The target is a DUF3298 domain-containing protein from Exiguobacterium.

Target sequence: MDQAGGFISIGMAYPSHYPLPELAQNVCAELLSSGGEIINVTYSQDKAGTSWTTTIGTDFAQVGHYGSIHLRSNYFGDVDMTMTVSLQEMDTYVGILIDIKWNDIVSHPASRPVFTQKIERLLVDVYRHMPFSYALAGHELELDWAPDAFPTSADWLDAFPLFMVPSPQGVMVTYGSISIDGMTPQTNMKRSIPLYA

Starting binder: MKKLTKAELKKLKRSIEKLERFFDFVANVPVDSGYVGKEKLVKILAILFAPFLKLFSEEDVKDIKDEETYEKYLKLAERYEEWKKKQEEEQ

Here is the predicted structure of the unmutated complex.
Amino acid sequence: MDQAGGFISIGMAYPSHYPLPELAQNVCAELLSSGGEIINVTYSQDKAGTSWTTTIGTDFAQVGHYGSIHLRSNYFGDVDMTMTVSLQEMDTYVGILIDIKWNDIVSHPASRPVFTQKIERLLVDVYRHMPFSYALAGHELELDWAPDAFPTSADWLDAFPLFMVPSPQGVMVTYGSISIDGMTPQTNMKRSIPLYA
Amino acid sequence: MKKLTKAELKKLKRSIEKLERFFDFVANVPVDSGYVGKEKLVKILAILFAPFLKLFSEEDVKDIKDEETYEKYLKLAERYEEWKKKQEEEQ
Repeated sequence: MDQAGGFISIGMAYPSHYPLPELAQNVCAELLSSGGEIINVTYSQDKAGTSWTTTIGTDFAQVGHYGSIHLRSNYFGDVDMTMTVSLQEMDTYVGILIDIKWNDIVSHPASRPVFTQKIERLLVDVYRHMPFSYALAGHELELDWAPDAFPTSADWLDAFPLFMVPSPQGVMVTYGSISIDGMTPQTNMKRSIPLYA
Repeated sequence: MKKLTKAELKKLKRSIEKLERFFDFVANVPVDSGYVGKEKLVKILAILFAPFLKLFSEEDVKDIKDEETYEKYLKLAERYEEWKKKQEEEQ
């Protein structure tokens, strides 16, 4: 990685028995929907992490444990960006985390204003097929909470540039006071997104 | 003695690396970049660090068997305390 910026992280958390291969397939299909390719997939054959394999294939049914999918995609901007899609396996929940270099976003000013909108669209599209328990996006974020344990205080939610949970009509998105890129002005707010025809 | 699963150890390593990168970013945020809310980065860093410290309490940390991860944790905790002291002096 380069010296500055780190990663923008986009995460989705699910109950522990959710089918990770299907989730990986859906997320990667969305990311590659406008072009790109999978560079490689790395995973462990066992839960102990002692037998690692790297493939170029896209058969996610064969991805064992702790999968890491390295891909190139133009989903978030007018240029290809490399990304890592990590399959998360915790004791009581599973999830998926997408990491994108912050510097790739801010180096392309035309991408900055639409980046949050495209993340929101990705999360909505994934939710329609694979409803998550919560999703978040922001600088160097991690999936630290089980689906039923996420903190909901206003101060806590303000720290997340984007946070999304299920609602009766679809999803509810909360925007924090700093945007995902940190440069586009953003006001703390909450918005309902209906998911019907 | 709590023994970390492979998944928990992997998450701890990722969390340490993420916090180190975020520290480096906060310390070096480009003045000319147009980054908004630099003072809010202090709040965000504290919010991210507090759950990490609670997740890996003093009792949990002393039982870590992975020396590389343990040393990185100690260095990160030291950096955080120095940074907090700096912020208080700039008040």

All structures, and all verdicts on binding, are computed rather than measured.

Binder A7, V36 and I47 touch target Y66, M183 and A159 respectively, while binder K18 bonds to target S9, D99 and L141. Is it true that A7L, K18Y, V36R and I47L would leave binding unaffected?

Prediction: No, binding would drop sharply. No reliable complex emerges. Losing lysine's charge beside an acidic patch is one plausible cause among four changes.

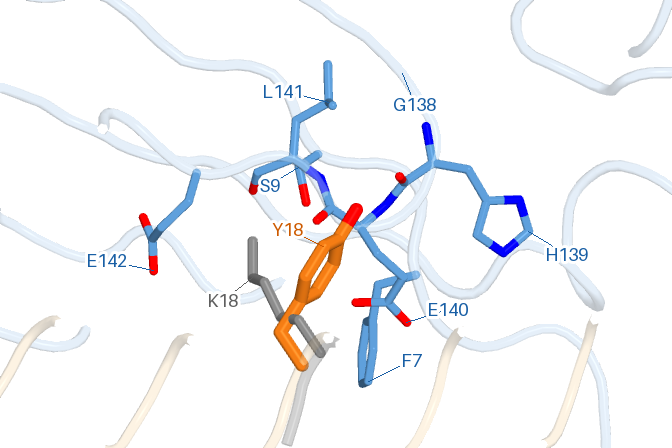
K18Y near target S9, E140 and L141, with the old side chain gray, the new one orange and target residues blue. Throughout, dashed lines are the polar contacts of just the one model drawn; the description keeps to bonds found in a majority of the models.

A46, in the binder's second helix, has no lasting target contact. Would the binder bind better or worse after A46G?

Prediction: Far better, making this the current lead. Glycine makes no lasting contact either. Elsewhere, binder L55 gains target M90 and D144 while some first-helix contacts disappear. The helices may settle differently, but local contacts do not explain the gain.

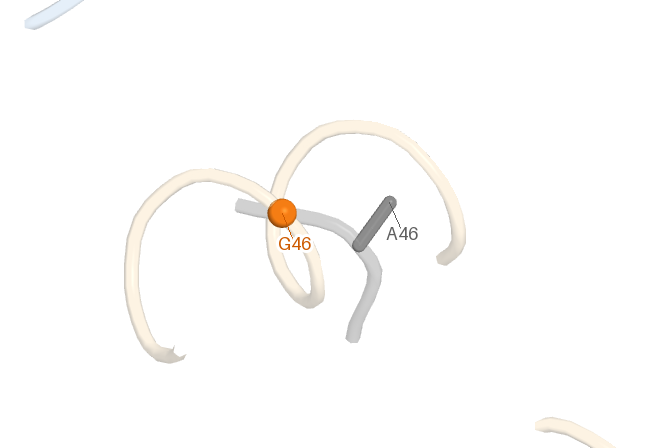
A46G, with no target residue close enough to draw.

Binder K18 forms salt bridges with target D99 and E142, and binder R21 with target E140. Were the binder to carry K18L and R21Y, how would it fare relative to the current lead?

Prediction: Likely far worse. The binder finds no dependable placement, probably because two positive charges facing acidic residues are gone.

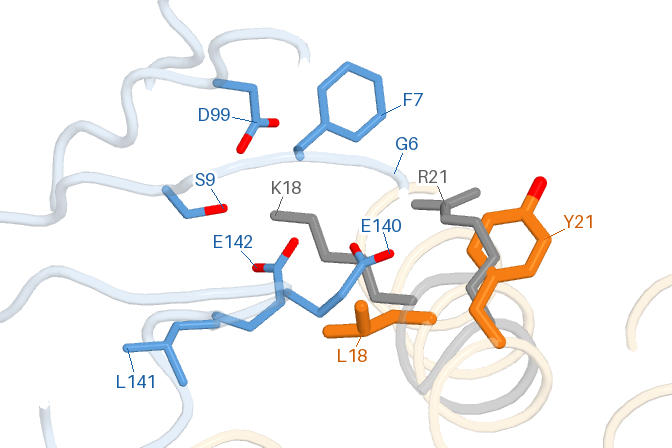
K18L and R21Y near target D99, E140 and E142.

Binder R14 pairs with target E142, and binder K40 bonds to target D158 and S177. Is it true that R14H and K40N would leave binding unaffected?

Prediction: No, binding would drop. The histidine hydrogen-bonds to target E142 and the asparagine rests against target I178. These shorter, largely neutral side chains seem poor substitutes for two salt bridges.

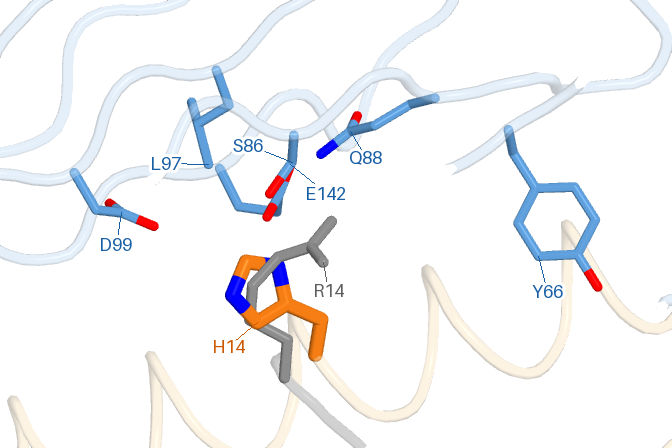
R14H near target L97, D99 and E142.

Binder loop residue Y35 lies against target M183 and T184, while binder F52 grazes target D144. Would the binder bind better or worse after Y35V and F52Y?

Prediction: Worse, apparently. The new tyrosine hydrogen-bonds to target D144, but the valine only skims target M183 and P185, and binder V36 loses its backbone bond to target M183. A loosened loop may outweigh the added bond.

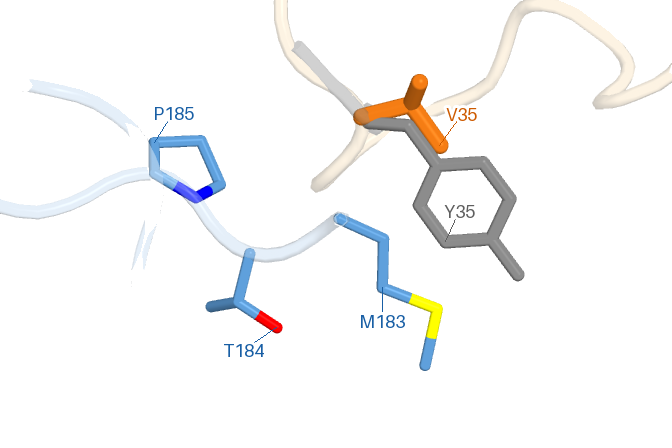
Y35V near target M183, T184 and P185.

Binder V36 nestles against target I178, M183 and P185, sharing a backbone hydrogen bond with that methionine. With V36I, how would the binder compare with the current lead?

Prediction: Likely worse. Isoleucine retains only target I178. In this setting, its extra carbon may push the loop out of position.

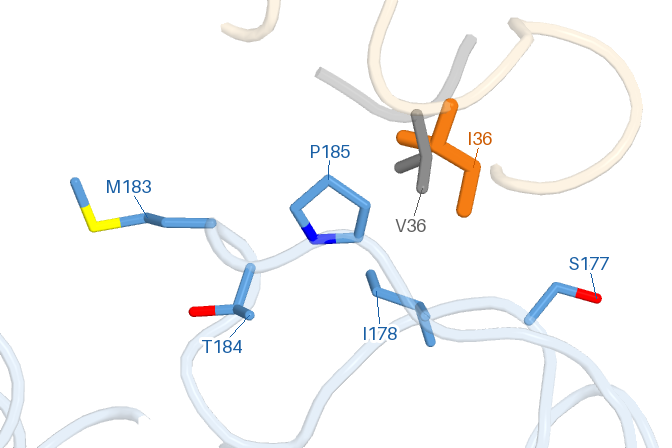
V36I near target I178, M183 and P185.

Binder F25 touches target H139, G182 and M183, and binder V36 holds its loop contacts. Binder P51 meets target D144 and W145, and binder L55 meets target M90 and D144. Is it true that F25L, V36I, P51A and L55I would leave binding unaffected?

Prediction: No, binding would rise, and all four changes join the current lead. Binder I36 now keeps the backbone bond to target M183, and binder A51 keeps proline's contacts. Binder L25 touches the target only lightly, and binder I55 retains target D144. A smaller residue at 25 might make room for the loop, or removing proline might steady the second helix, but no single change can be credited.

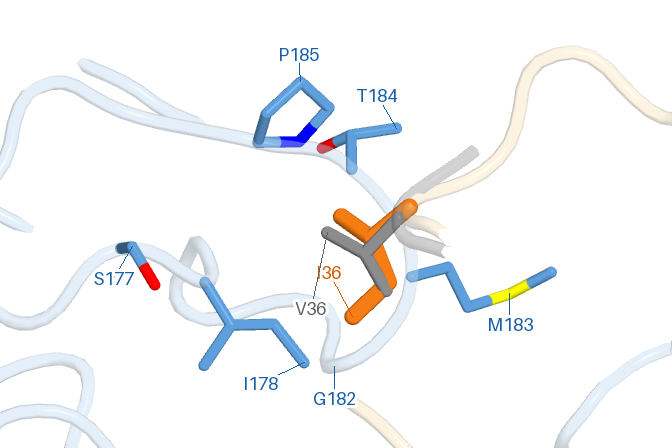
V36I near target I178, G182 and M183.

Binder P30 touches target M1, binder I36 target I178 and M183, and binder I55 target D144, while binder K72 has no stable contact. Would the binder bind better or worse after P30D, I36R, I55E and K72F?

Prediction: Far worse, with no trustworthy bound arrangement. Charges facing nonpolar side chains, and a glutamate facing target D144, could each contribute.

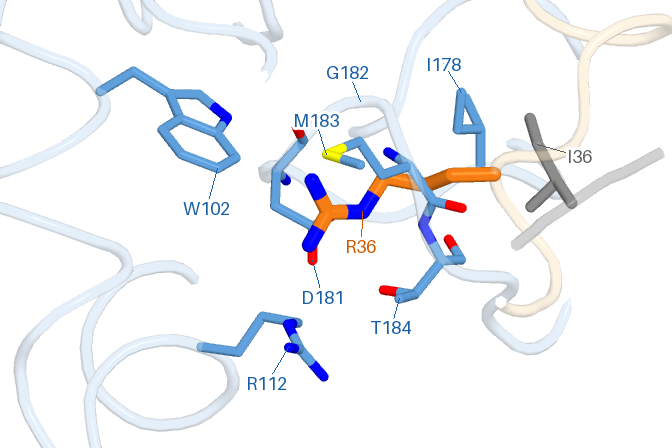
I36R near target I178, G182 and M183.

Binder A7 touches target Y66, while binder R21 lies on target G6 and F7 and pairs with target E140. Were the binder to carry A7M and R21Y, how would it fare relative to the current lead?

Prediction: Likely far worse. The methionine adds target Q88, and the tyrosine hydrogen-bonds to target G5 and H139. These additions may not repay the lost salt bridge, though either change could be responsible.

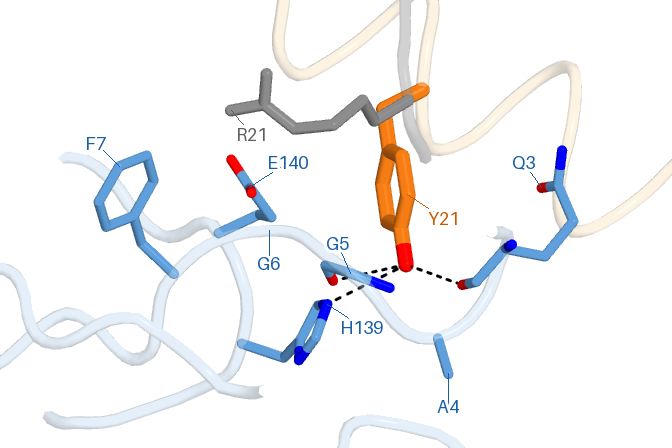
R21Y near target G5, H139 and E140.

Binder V29 brushes target M1, and E67, in the binder's fourth helix, has no persistent target contact. Is it true that V29Y and E67D would leave binding unaffected?

Prediction: No, binding would rise, so both enter the current lead. The tyrosine merely grazes target M183 and the aspartate finds no steady partner, leaving the gain unexplained by contacts.

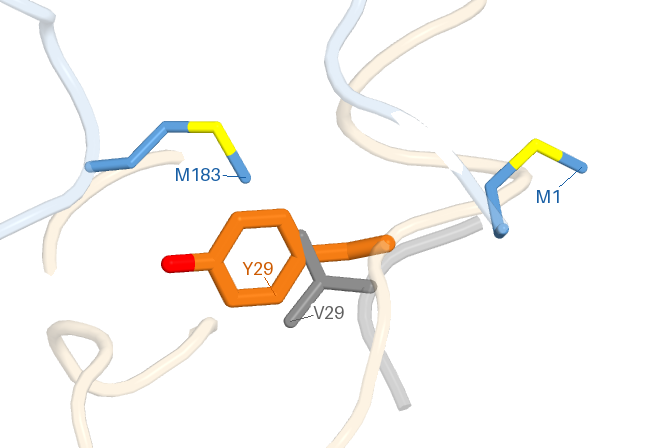
V29Y near target M1 and M183.

Binder R21 still spans target G6, F7 and E140. Would the binder bind better or worse after R21K?

Prediction: Far worse. Lysine touches target E140 but loses the salt bridge and the other two contacts. Charge alone appears insufficient here, and arginine's reach and broad, flat tip probably matter.

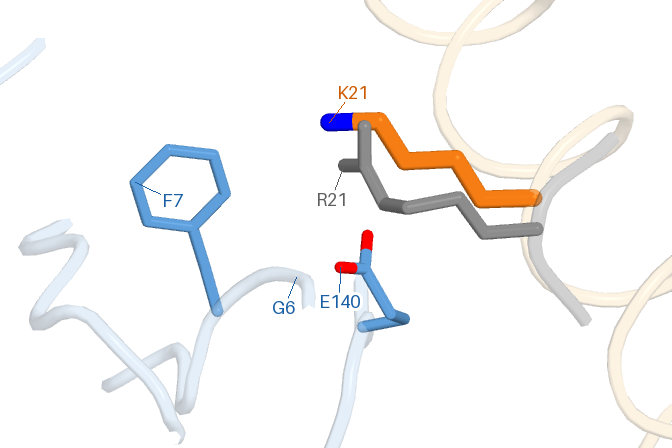
R21K near target G6, F7 and E140.

Binder K6 makes a backbone bond to target K47, and binder K11 pairs with target E142 and D144. Binder K40 pairs with target D158, and binder A51 sits against target D144 and W145. With K6N, K11G, K40R and A51F, how would the binder compare with the current lead?

Prediction: Likely far worse. No convincing complex forms. Glycine removes two salt bridges and may weaken the helix, while phenylalanine may crowd a small site.

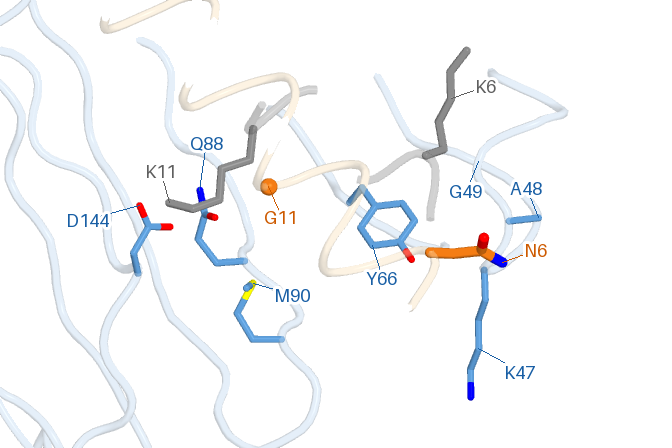
K11G and K6N near target K47, Q88 and D144.

Binder R21 pairs with target E140, and binder I36 fits against target I178 and M183 through P185. Is it true that R21Y and I36R would leave binding unaffected?

Prediction: No, binding would drop steeply. The binder cannot be placed with confidence, plausibly because it loses a charge at an acidic site and gains one at a nonpolar site.

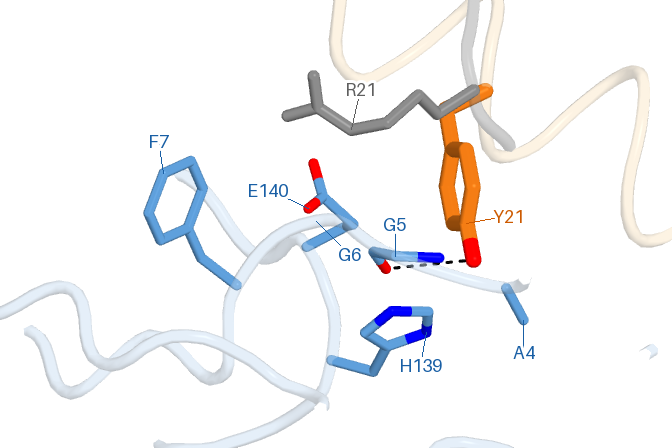
R21Y near target G6, F7 and E140.

Binder K18 bridges target D99 and E142 and hydrogen-bonds to the target's S9 and L141 backbone. Would the binder bind better or worse after K18T?

Prediction: Far worse. Threonine touches target E140 and hydrogen-bonds to target E142, but lysine's network disappears, along with contacts near the binder's N-terminus. This site seems to need length as well as positive charge.

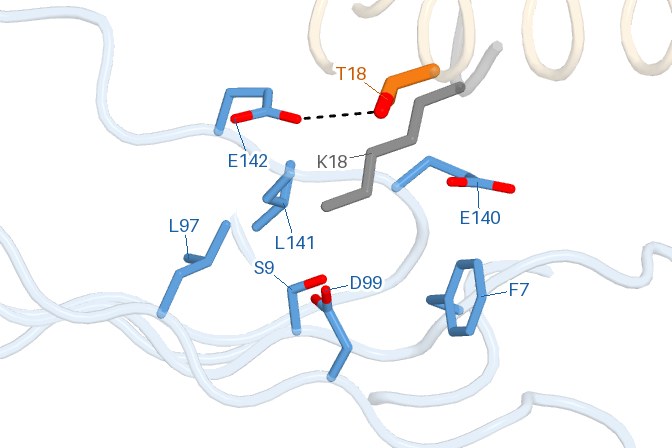
K18T near target S9, D99 and E142.

Binder I36 lies along target I178 and M183 through P185, while binder F52 scarcely reaches target D144. Were the binder to carry I36V and F52I, how would it fare relative to the current lead?

Prediction: Likely far worse. Valine keeps the same partners, binder I52 has no lasting contact, and binder K11, R14 and K18 each lose an interaction. Local contacts explain little, though the phenylalanine may support the binder's own fold.

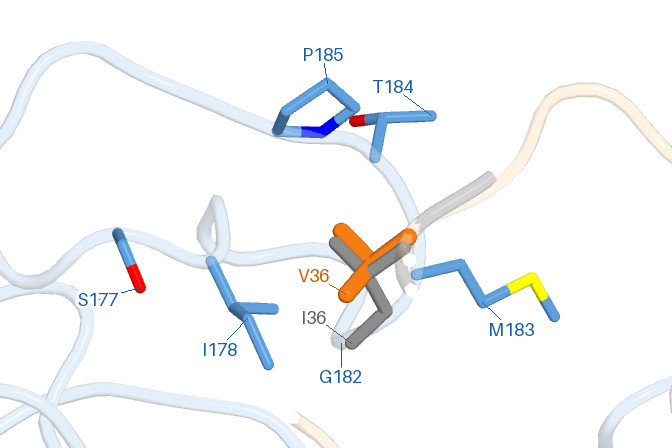
I36V near target I178, M183 and P185.

The best design overall carries F25L, V29Y, V36I, A46G, P51A, L55I and E67D, and is predicted to bind far better than the start, with a confidently modelled interface.

Final binder: MKKLTKAELKKLKRSIEKLERFFDLVANYPVDSGYIGKEKLVKILGILFAAFLKIFSEEDVKDIKDDETYEKYLKLAERYEEWKKKQEEEQ

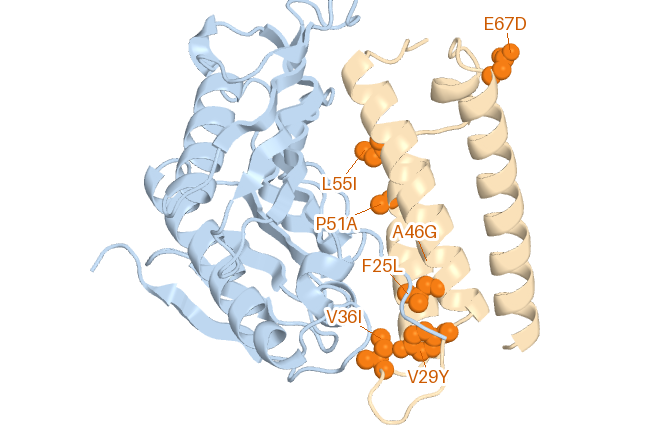
The final complex, with the target pale blue, the binder pale orange and side chains that differ from the start as orange spheres.

What does this target want from a binder? The predictions favor long, positive side chains on the first helix, at binder K11, R14, K18 and R21, facing the target's acidic D99, E140, E142 and D144. The evidence is clearest for lysine at 18 and arginine at 21, where single changes bring large predicted losses. On the second helix, binder K40 and K43 add salt bridges to target D158 and D155.

The predictions also favor a binder loop lying against target I178 and M183, with tyrosine at 35 and a branched nonpolar residue at 36 that keeps its backbone bond. Whether valine or isoleucine suits 36 depends on the surrounding sequence. Glycine at binder position 46 is favored despite making no steady contact, and the best design has a small residue at 51, phenylalanine at 52 and a nonpolar residue at 55.

They argue against shortening or neutralizing the positive side chains, and against tyrosine at binder position 21 or arginine at 36, although those two are only tried alongside other changes.